Side-chain replacements in an antibody Fv against an EthD domain-containing protein

The surface covered by the binder lies on a bacterial EthD domain-containing protein and is formed by helical segments, a stretch of strand and neighbouring loop residues. The binder is an antibody Fv, with VH and VL each numbered sequentially. Every structure and outcome described here is computed, and none rests on a binding measurement.

Target sequence: MARALFLVLSNPADGRDDEYNKWYDEVHIRDVCEVPGVVSAQRYQVRPDVPPADVLPADGEAGDGRLPQRHLAVYELDDDPAKVFGEFITRVGDGRLPLSDTLDMSSVVMSVWEPGARWPA

Starting design: VH: QVQLQESGGDLVKPGGSLRLSCAASGFMDLLGSENWVRQAPGKGLEWLSSIEILKQKINYADSVKGRFTISRDNAKNSLYLQMNSLRAEDTAVYYCARSKSSNPKNAALAYWGQGTLVTVSS VL: QSALTQPPSASGSPGQSVTISCTGTSSDVEDLDSVSWYQQHPGKAPKLMIYEYKKRRSGVPDRFSGSKSGNTASLTVSGLQAEDEADYFCSSVGSGGTIVFGGGTKLTVL

Computed backbone of the complex, before any changes:
């Protein structure tokens, strides 16, 4: 059964990449997985070389259409996404899920995705 | 699309209590604040209270401090205003409104609900 | 009494320009970088037009512009049209993380 996903895009604070990744890998994804209804976490990094810049549209699109965030975290959910997200926010707010100052908060984009069609079935 | 919808406005007697709700849809931005703003009939806008979504910091206008309580249900993405010890001068349309940023220089209220009418009368 | 003072009314003819002032009366408004401007038509919620004193919200015509000088922020509406007839409110950040609104200006298009 396909699960809903909670996606988080973000960047490290300037010059804090190694500390950000260490904190994220060793602390943060585990803290998020302690939120009831979060069952797994997978981190991804952007491949800016794919697609190659020379195959992208040059029709006046600034920034070649790419996202400014270089890092993605994907969390699989096995409960109501609103309930899970609400608890995540509560734990951030009350200090049970502390955020590192190596995270650039202005870069953070979050979204929840429901499963659709799958192939192969 | 970001949408805000207030509810709970009613006719109440002086000294009474009322709880307003504001349901939000389409919001996943943690940096903003949610706000209550009122407008008495024929009058200007009065900011009442705010709560920062992420840090949960709460502020009140002096005019309502001690009588009104702002709160949020994070799972329902809903904002509340508990109003106690209501007075005739609390008669107004009550709006919920949301900013996109916690930066004080960009504390503009970008999103507004339609408003809900509260009437305080004997 | 609001810490932001606006004229109660303003008027202009179609095609002309009108400027609405928003003057700070305390130290909290000496830095007018946080000024926002809202348009409100009768029976409607306020609509954000200008933020950070000069930045137009997406979808707001460029005939709306904001500026500041000294302790006064200004909203200028050029090329007046009938639909610009509305109430206009400025706001700023007050002490202790509060928000302060001006008293509002009723703009009439003659």
């Amino acid at each position: 059964m396909a699960r809903a996903l909670f996606l988080v895009l973000s960047n490290p604070a300037d010059g804090r990449d190694d500390e950000y990744n260490k904190w994220y890998d060793e602390v943060h994804i585990r803290d998020v997985c302690e939120v009831p209804g979060v069952v797994s976490a997978q981190r991804y990094q952007v491949r800016p070389d794919v697609p190659p810049a020379d195959v992208l549209p040059a029709d006046g699109e600034a920034g070649d259409g790419r996202l400014p965030q270089r890092h993605l975290a994907v969390y699989e959910l096995d409960d109501d996404p609103a309930k899970v997200f609400g608890e995540f926010i509560t734990r951030v707010g009350d200090g049970r899920l502390p955020l590192s100052d190596t995270l650039d908060m202005s870069s953070v984009v979050m979204s929840v995705w429901e499963p659709g069609a799958r192939w192969p079935a | 699309q970001v949408q805000l919808q207030e509810s709970g406005g009613d006719l109440v007697k002086p000294g009474g209590s009322l709880r307003l709700s504001c349901a939000a849809s389409g919001f996943m931005d943690l940096l903003g604040s949610e706000n209550w703003v009122r407008q008495a009939p024929g009058k200007g806008l009065e900011w009442l209270s705010s709560i920062e979504i992420l840090k949960q910091k709460i502020n009140y206008a002096d005019s309502v401090k001690g009588r009104f309580t702002i709160s949020r249900d994070n799972a329902k993405n809903s904002l509340y205003l508990q109003m106690n010890s209501l007075r005739a001068e609390d008669t107004a349309v009550y709006y919920c409104a949301r900013s996109k940023s916690s930066n004080p220089k960009n504390a503009a209220l970008a999103y507004w609900g339609q408003g809900t009418l509260v009437t305080v009368s004997s | 009494q609001s810490a932001l003072t606006q004229p109660p009314s303003a008027s202009g003819s179609p095609g002309q320009s009108v400027t609405i002032s928003c003057t700070g009366t305390s130290s909290d408004v000496e830095d007018l970088d946080s000024v926002s401007w809202y348009q409100q038509h009768p029976g409607k919620a306020p609509k954000l037009m200008i933020y950070e004193y000069k930045k137009r919200r997406s979808g707001v015509p460029d005939r709306f512009s904001g500026s500041k000088s000294g302790n006064t922020a200004s909203l200028t509406v050029s090329g007046l049209q009938a639909e610009d007839e509305a109430d206009y409110f400025c706001s700023s950040v007050g002490s202790g993380g509060t928000i302060v609104f001006g008293g509002g200006t009723k703009l009439t298009v003659l």

Each step applies two replacements to the parent sequence, meaning the best design so far. The first parent is the starting design, which cannot be placed reliably on the target.

Step 1. VH D29H in CDR-H1 and VH L54I in CDR-H2 give a poorer predicted binder. One exchanges a carboxylate for an imidazole ring, and the other moves an aliphatic branch closer to the backbone. Neither parent nor variant has a dependable pose, so contacts cannot explain the loss.

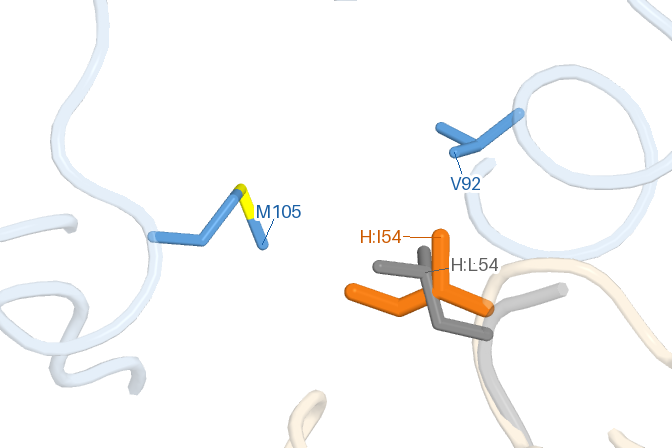
VH L54I is shown with target Val92 and Met105, with the old side chain in gray, the new one in orange and target residues in blue. Throughout, dashed lines are the polar contacts of just the one model drawn; only those that persist from model to model count as bonds in the text.

Step 2. With VH L54V and Q56E, both in CDR-H2, the Fv is predicted to bind more weakly. Shortening the hydrophobic side chain and turning an amide into an acid leaves the placement unresolved, and the parent stands.

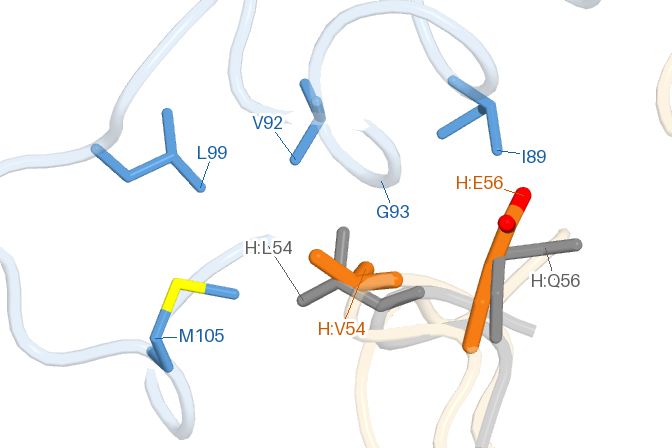
VH L54V and Q56E are shown with target Ile89, Val92, Gly93, Leu99 and Met105.

Step 3. VH M28Y in CDR-H1 and VH K55H in CDR-H2 leave predicted binding about unchanged. Rings take the place of two flexible side chains, but no defined interface emerges and neither is retained.

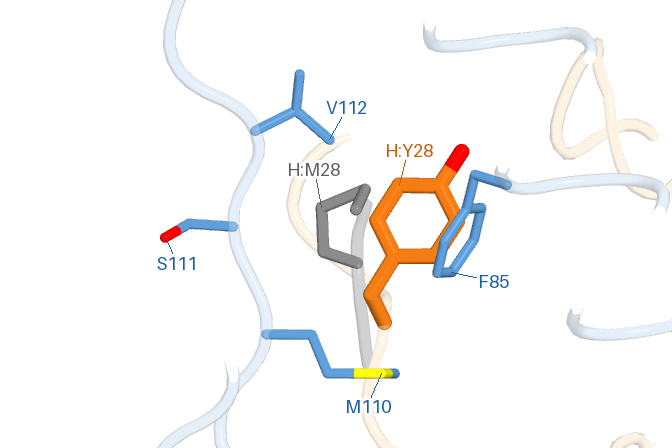
VH M28Y is shown with target Phe85, Met110, Ser111 and Val112.

Step 4. Combining VH M28D with L54Y produces a poorer predicted binder. CDR-H1 trades a hydrophobic group for a charge while CDR-H2 gains aromatic bulk. The pose remains uncertain, so the cause cannot be located.

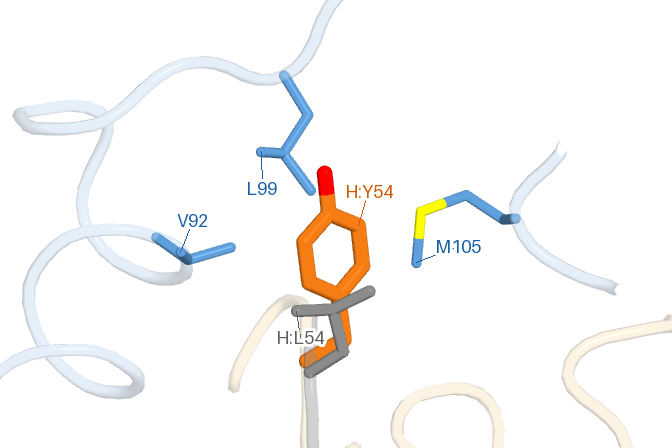
VH L54Y is shown with target Val92, Leu99 and Met105.

Step 5. The variant carrying VH L31V and I53K is predicted to bind more weakly. A smaller aliphatic residue in CDR-H1 and a positive charge in CDR-H2 yield no interpretable contacts, and the starting design remains the parent sequence.

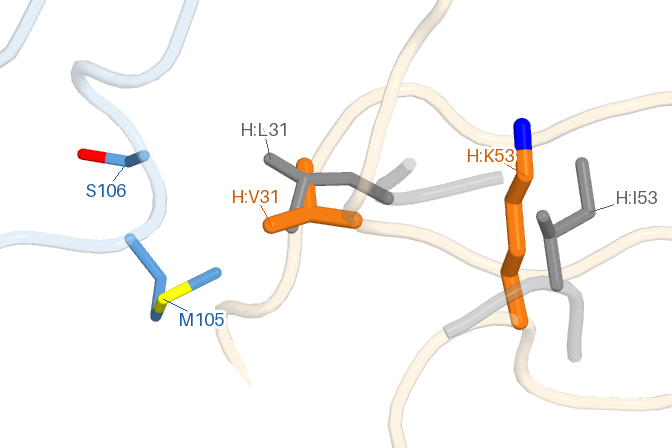
VH L31V and I53K are shown with target Met105 and Ser106.

Step 6. VH D29H and L31D make a far better predicted binder. The pair effectively moves an acid two places along CDR-H1, and a well-defined pose appears, with VH His29 resting against target Val109 and VH Asp31 grazing target Met105. D29H brings no such gain alongside L54I in step 1, which suggests a role for Asp31, although neither replacement is tested alone. Both are carried forward.

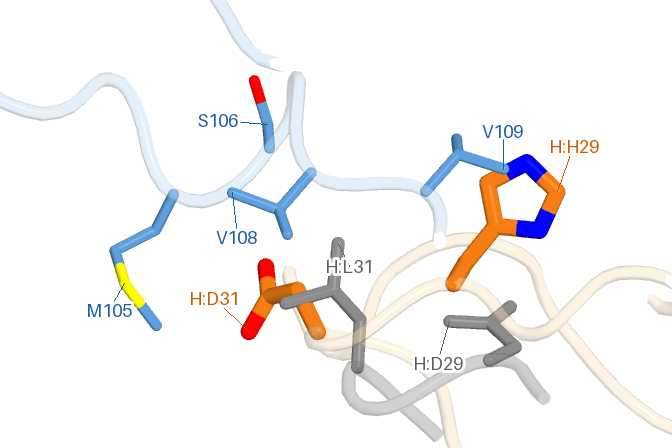
VH L31D and D29H are shown with target Met105, Ser106, Val108 and Val109.

Step 7. After VH L54I and N106R, the Fv is predicted to bind more tightly. VH Leu54 lies against target Val92 and Gly93, whereas isoleucine meets Ile89 and Val92, plausibly a better hydrophobic match on this helix. In CDR-H3, VH Asn106 has no persistent contact, while the longer arginine just reaches target Ser106. Either change may contribute, and both enter the parent sequence.

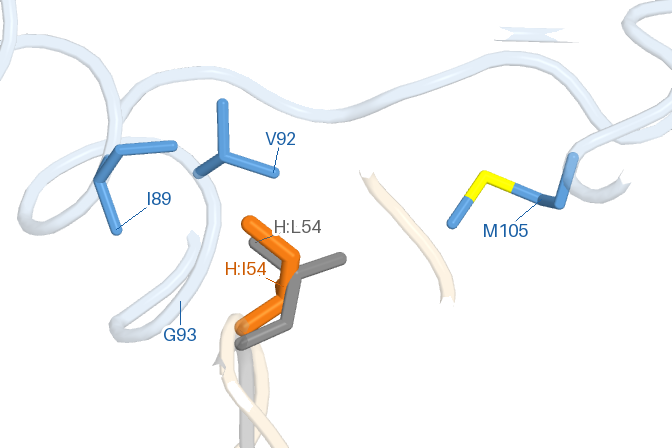
VH L54I is shown with target Ile89, Val92, Gly93 and Met105.

Step 8. VH L30I with D31L gives a far poorer predicted binder. In the parent, VH Leu30 nestles among target Met105, Val108 and Met110 and forms a backbone hydrogen bond with Val108, while VH Asp31 now sits against Met105. The variant loses its defined pose. Branching near the backbone may disturb that hydrogen bond, or removing the aspartate may be responsible.

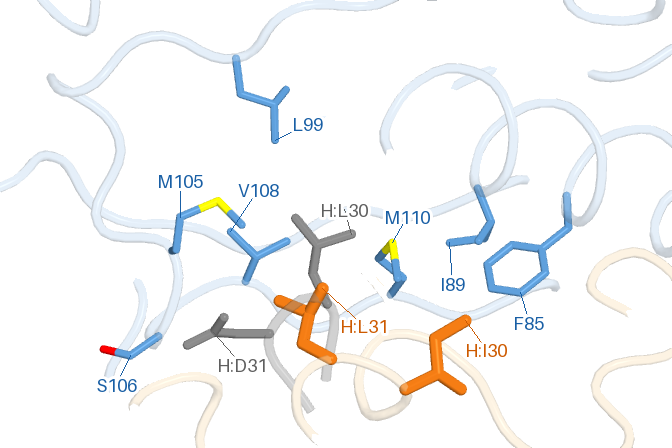
VH L30I and D31L are overlaid on the parent's pose, with target residues including Met105, Val108 and Met110.

Step 9. With VH L30F and VL S58I, the design is predicted to bind more weakly. VH Phe30 keeps the contacts and hydrogen bond of leucine and also reaches target Val92 and Leu99. In CDR-L2, VL Ile58 brushes target Gly63, where serine has no lasting contact. These added contacts do not explain the loss, though the rigid ring may fit less comfortably or the isoleucine may be largely exposed. The parent is kept.

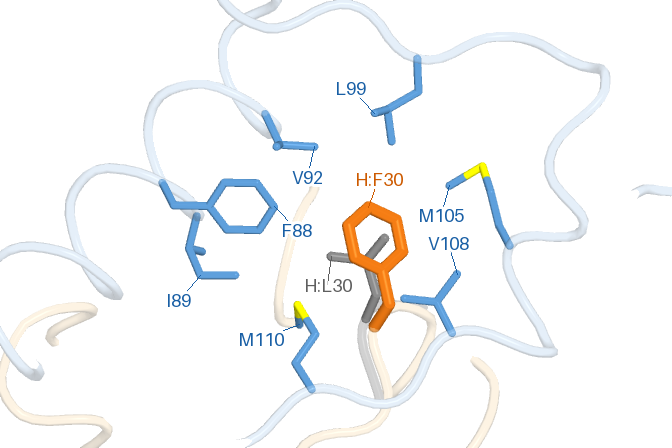
VH L30F is shown with target residues including Val92, Leu99, Met105, Val108 and Met110.

Step 10. VH D31L and R106S yield an Fv that is predicted to bind far more weakly. They remove the aspartate lying against target Met105 and the arginine skimming target Ser106, and the placement becomes unreliable. Because step 8 shares D31L and a similarly large loss, position 31 is the likelier cause.

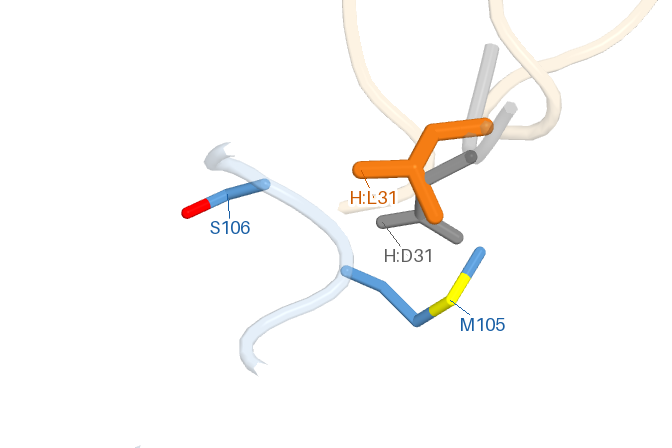
VH D31L is shown with target Met105 and Ser106.

Step 11. VH A110H in CDR-H3 and VL R57E in CDR-L2 produce a better predicted binder. Neither position touches the target consistently before or after, so the contacts offer no explanation. An indirect effect on loop shape or overall charge is possible. Both replacements join the parent sequence.

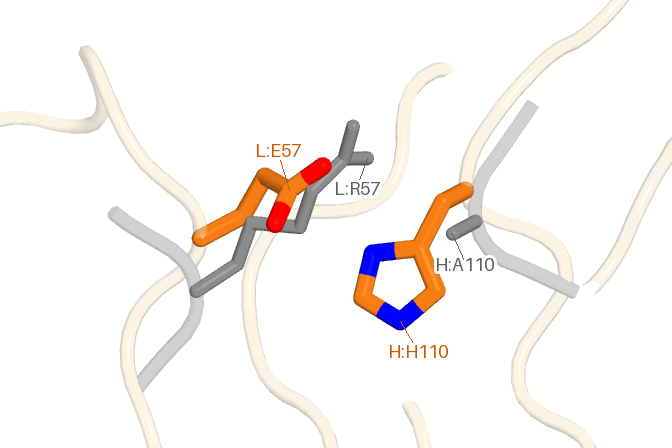
VL R57E and VH A110H are shown, with no target residue near enough to be drawn.

Step 12. The pair VH M28Y and E34M, both in CDR-H1, makes a far poorer predicted binder. In the parent, VH Met28 lies against target Phe85 and Met110 and forms a backbone hydrogen bond with the latter, whereas VH Glu34 has no stable target contact. The variant cannot be placed with confidence. Tyrosine may be too rigid for the space that methionine fills, but an indirect effect of losing the glutamate cannot be excluded.

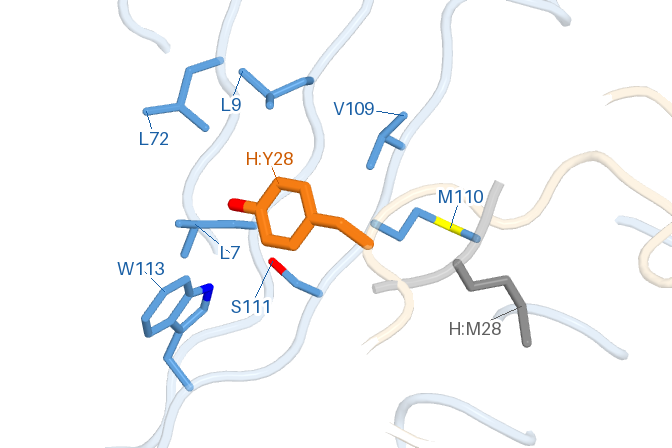
VH M28Y is overlaid on the parent's pose, with target residues including Val109, Met110, Ser111 and Trp113.

Step 13. Given VH D31H and I54L, the Fv is predicted to bind much more weakly. The parent's contacts, from VH Asp31 to target Met105 and from VH Ile54 to target Ile89 and Val92, give way to an uncertain pose. VH Leu54 is compatible with the defined interface of step 6, so suspicion falls mainly on D31H.

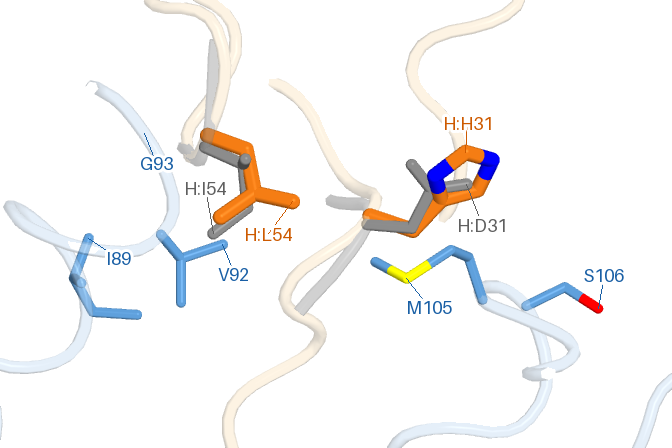
VH I54L and D31H are shown with target Ile89, Val92, Gly93, Met105 and Ser106.

Step 14. VH F27G and D31F result in a far poorer predicted binder. The ring of VH Phe27, which leans on target Val109, is removed, another ring replaces the aspartate beside target Met105, and no reliable pose remains. Lost packing, a more flexible CDR-H1 and the absence of Asp31 could each contribute.

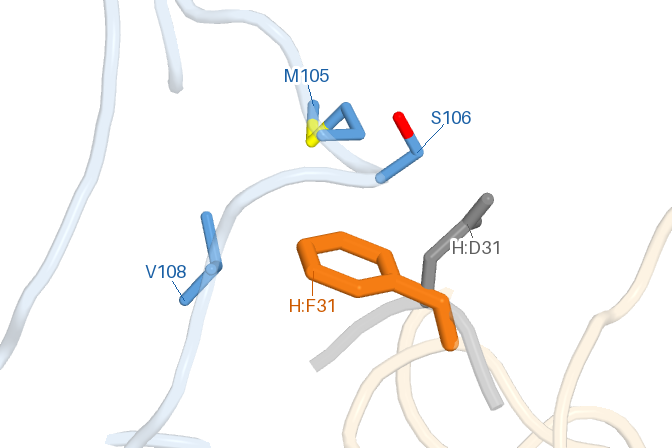
VH D31F is shown with target Met105, Ser106 and Val108.

Step 15. With VH L30W and I53Y, the design is predicted to bind far more weakly. Large aromatics replace the leucine seated among target Met105, Val108 and Met110 and the isoleucine that lightly touches target Ile89, and the interface is no longer defined. Crowding at position 30 would agree with step 9, although the tyrosine may also play a part.

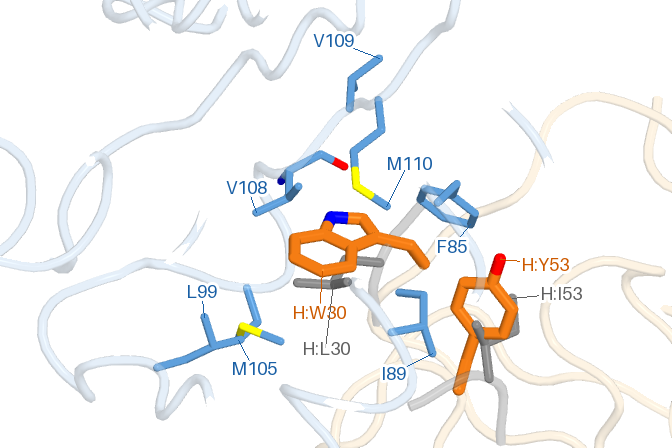
VH L30W and I53Y are shown with target residues including Ile89, Met105, Val108 and Met110.

The best design overall is that of step 11, which carries VH D29H, L31D, L54I, N106R and A110H together with VL R57E. It is a far better predicted binder than the starting design, and its interface is modelled with confidence.

Final design: VH: QVQLQESGGDLVKPGGSLRLSCAASGFMHLDGSENWVRQAPGKGLEWLSSIEIIKQKINYADSVKGRFTISRDNAKNSLYLQMNSLRAEDTAVYYCARSKSSNPKRAALHYWGQGTLVTVSS VL: QSALTQPPSASGSPGQSVTISCTGTSSDVEDLDSVSWYQQHPGKAPKLMIYEYKKRESGVPDRFSGSKSGNTASLTVSGLQAEDEADYFCSSVGSGGTIVFGGGTKLTVL

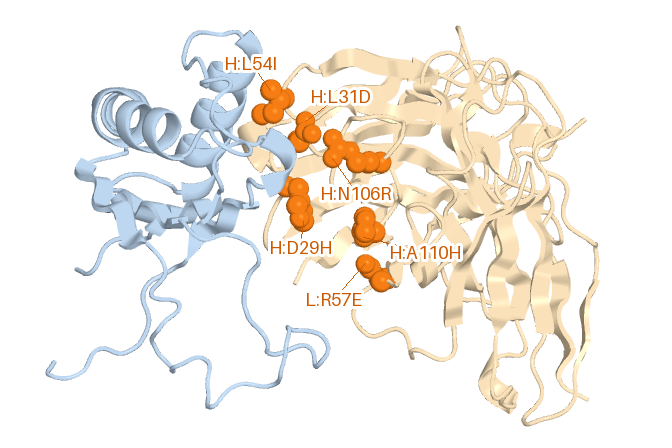
The whole final complex is shown with the target in pale blue, the binder in pale orange and the side chains that differ from the start as orange spheres.

The predictions favour an interface carried by VH, with CDR-H1 laid along target residues 108 to 110 and held by backbone hydrogen bonds from VH positions 28 and 30. The preferred side chains are rings at VH Phe27 and His29 against target Val109, a flexible hydrophobic VH Met28 against target Phe85 and Met110, and a medium-sized aliphatic VH Leu30 among target Met105, Val108 and Met110. Aspartate is favoured at VH position 31, since every variant that removes it suffers a large predicted loss, although its contact with target Met105 does not explain why an acid suits.

On the neighbouring target helix, the predictions favour the branched aliphatic VH Ile54 against Ile89 and Val92. The framework residue VH Asn74, which is never varied, rests on target Gly86 and Ile89 and forms a hydrogen bond to Thr90. Because all replacements come in pairs, these individual preferences remain inferences. With that reservation, the predictions favour keeping VH Asp31 and avoiding both glycine at VH position 27 and bulky aromatics at VH positions 28 and 30.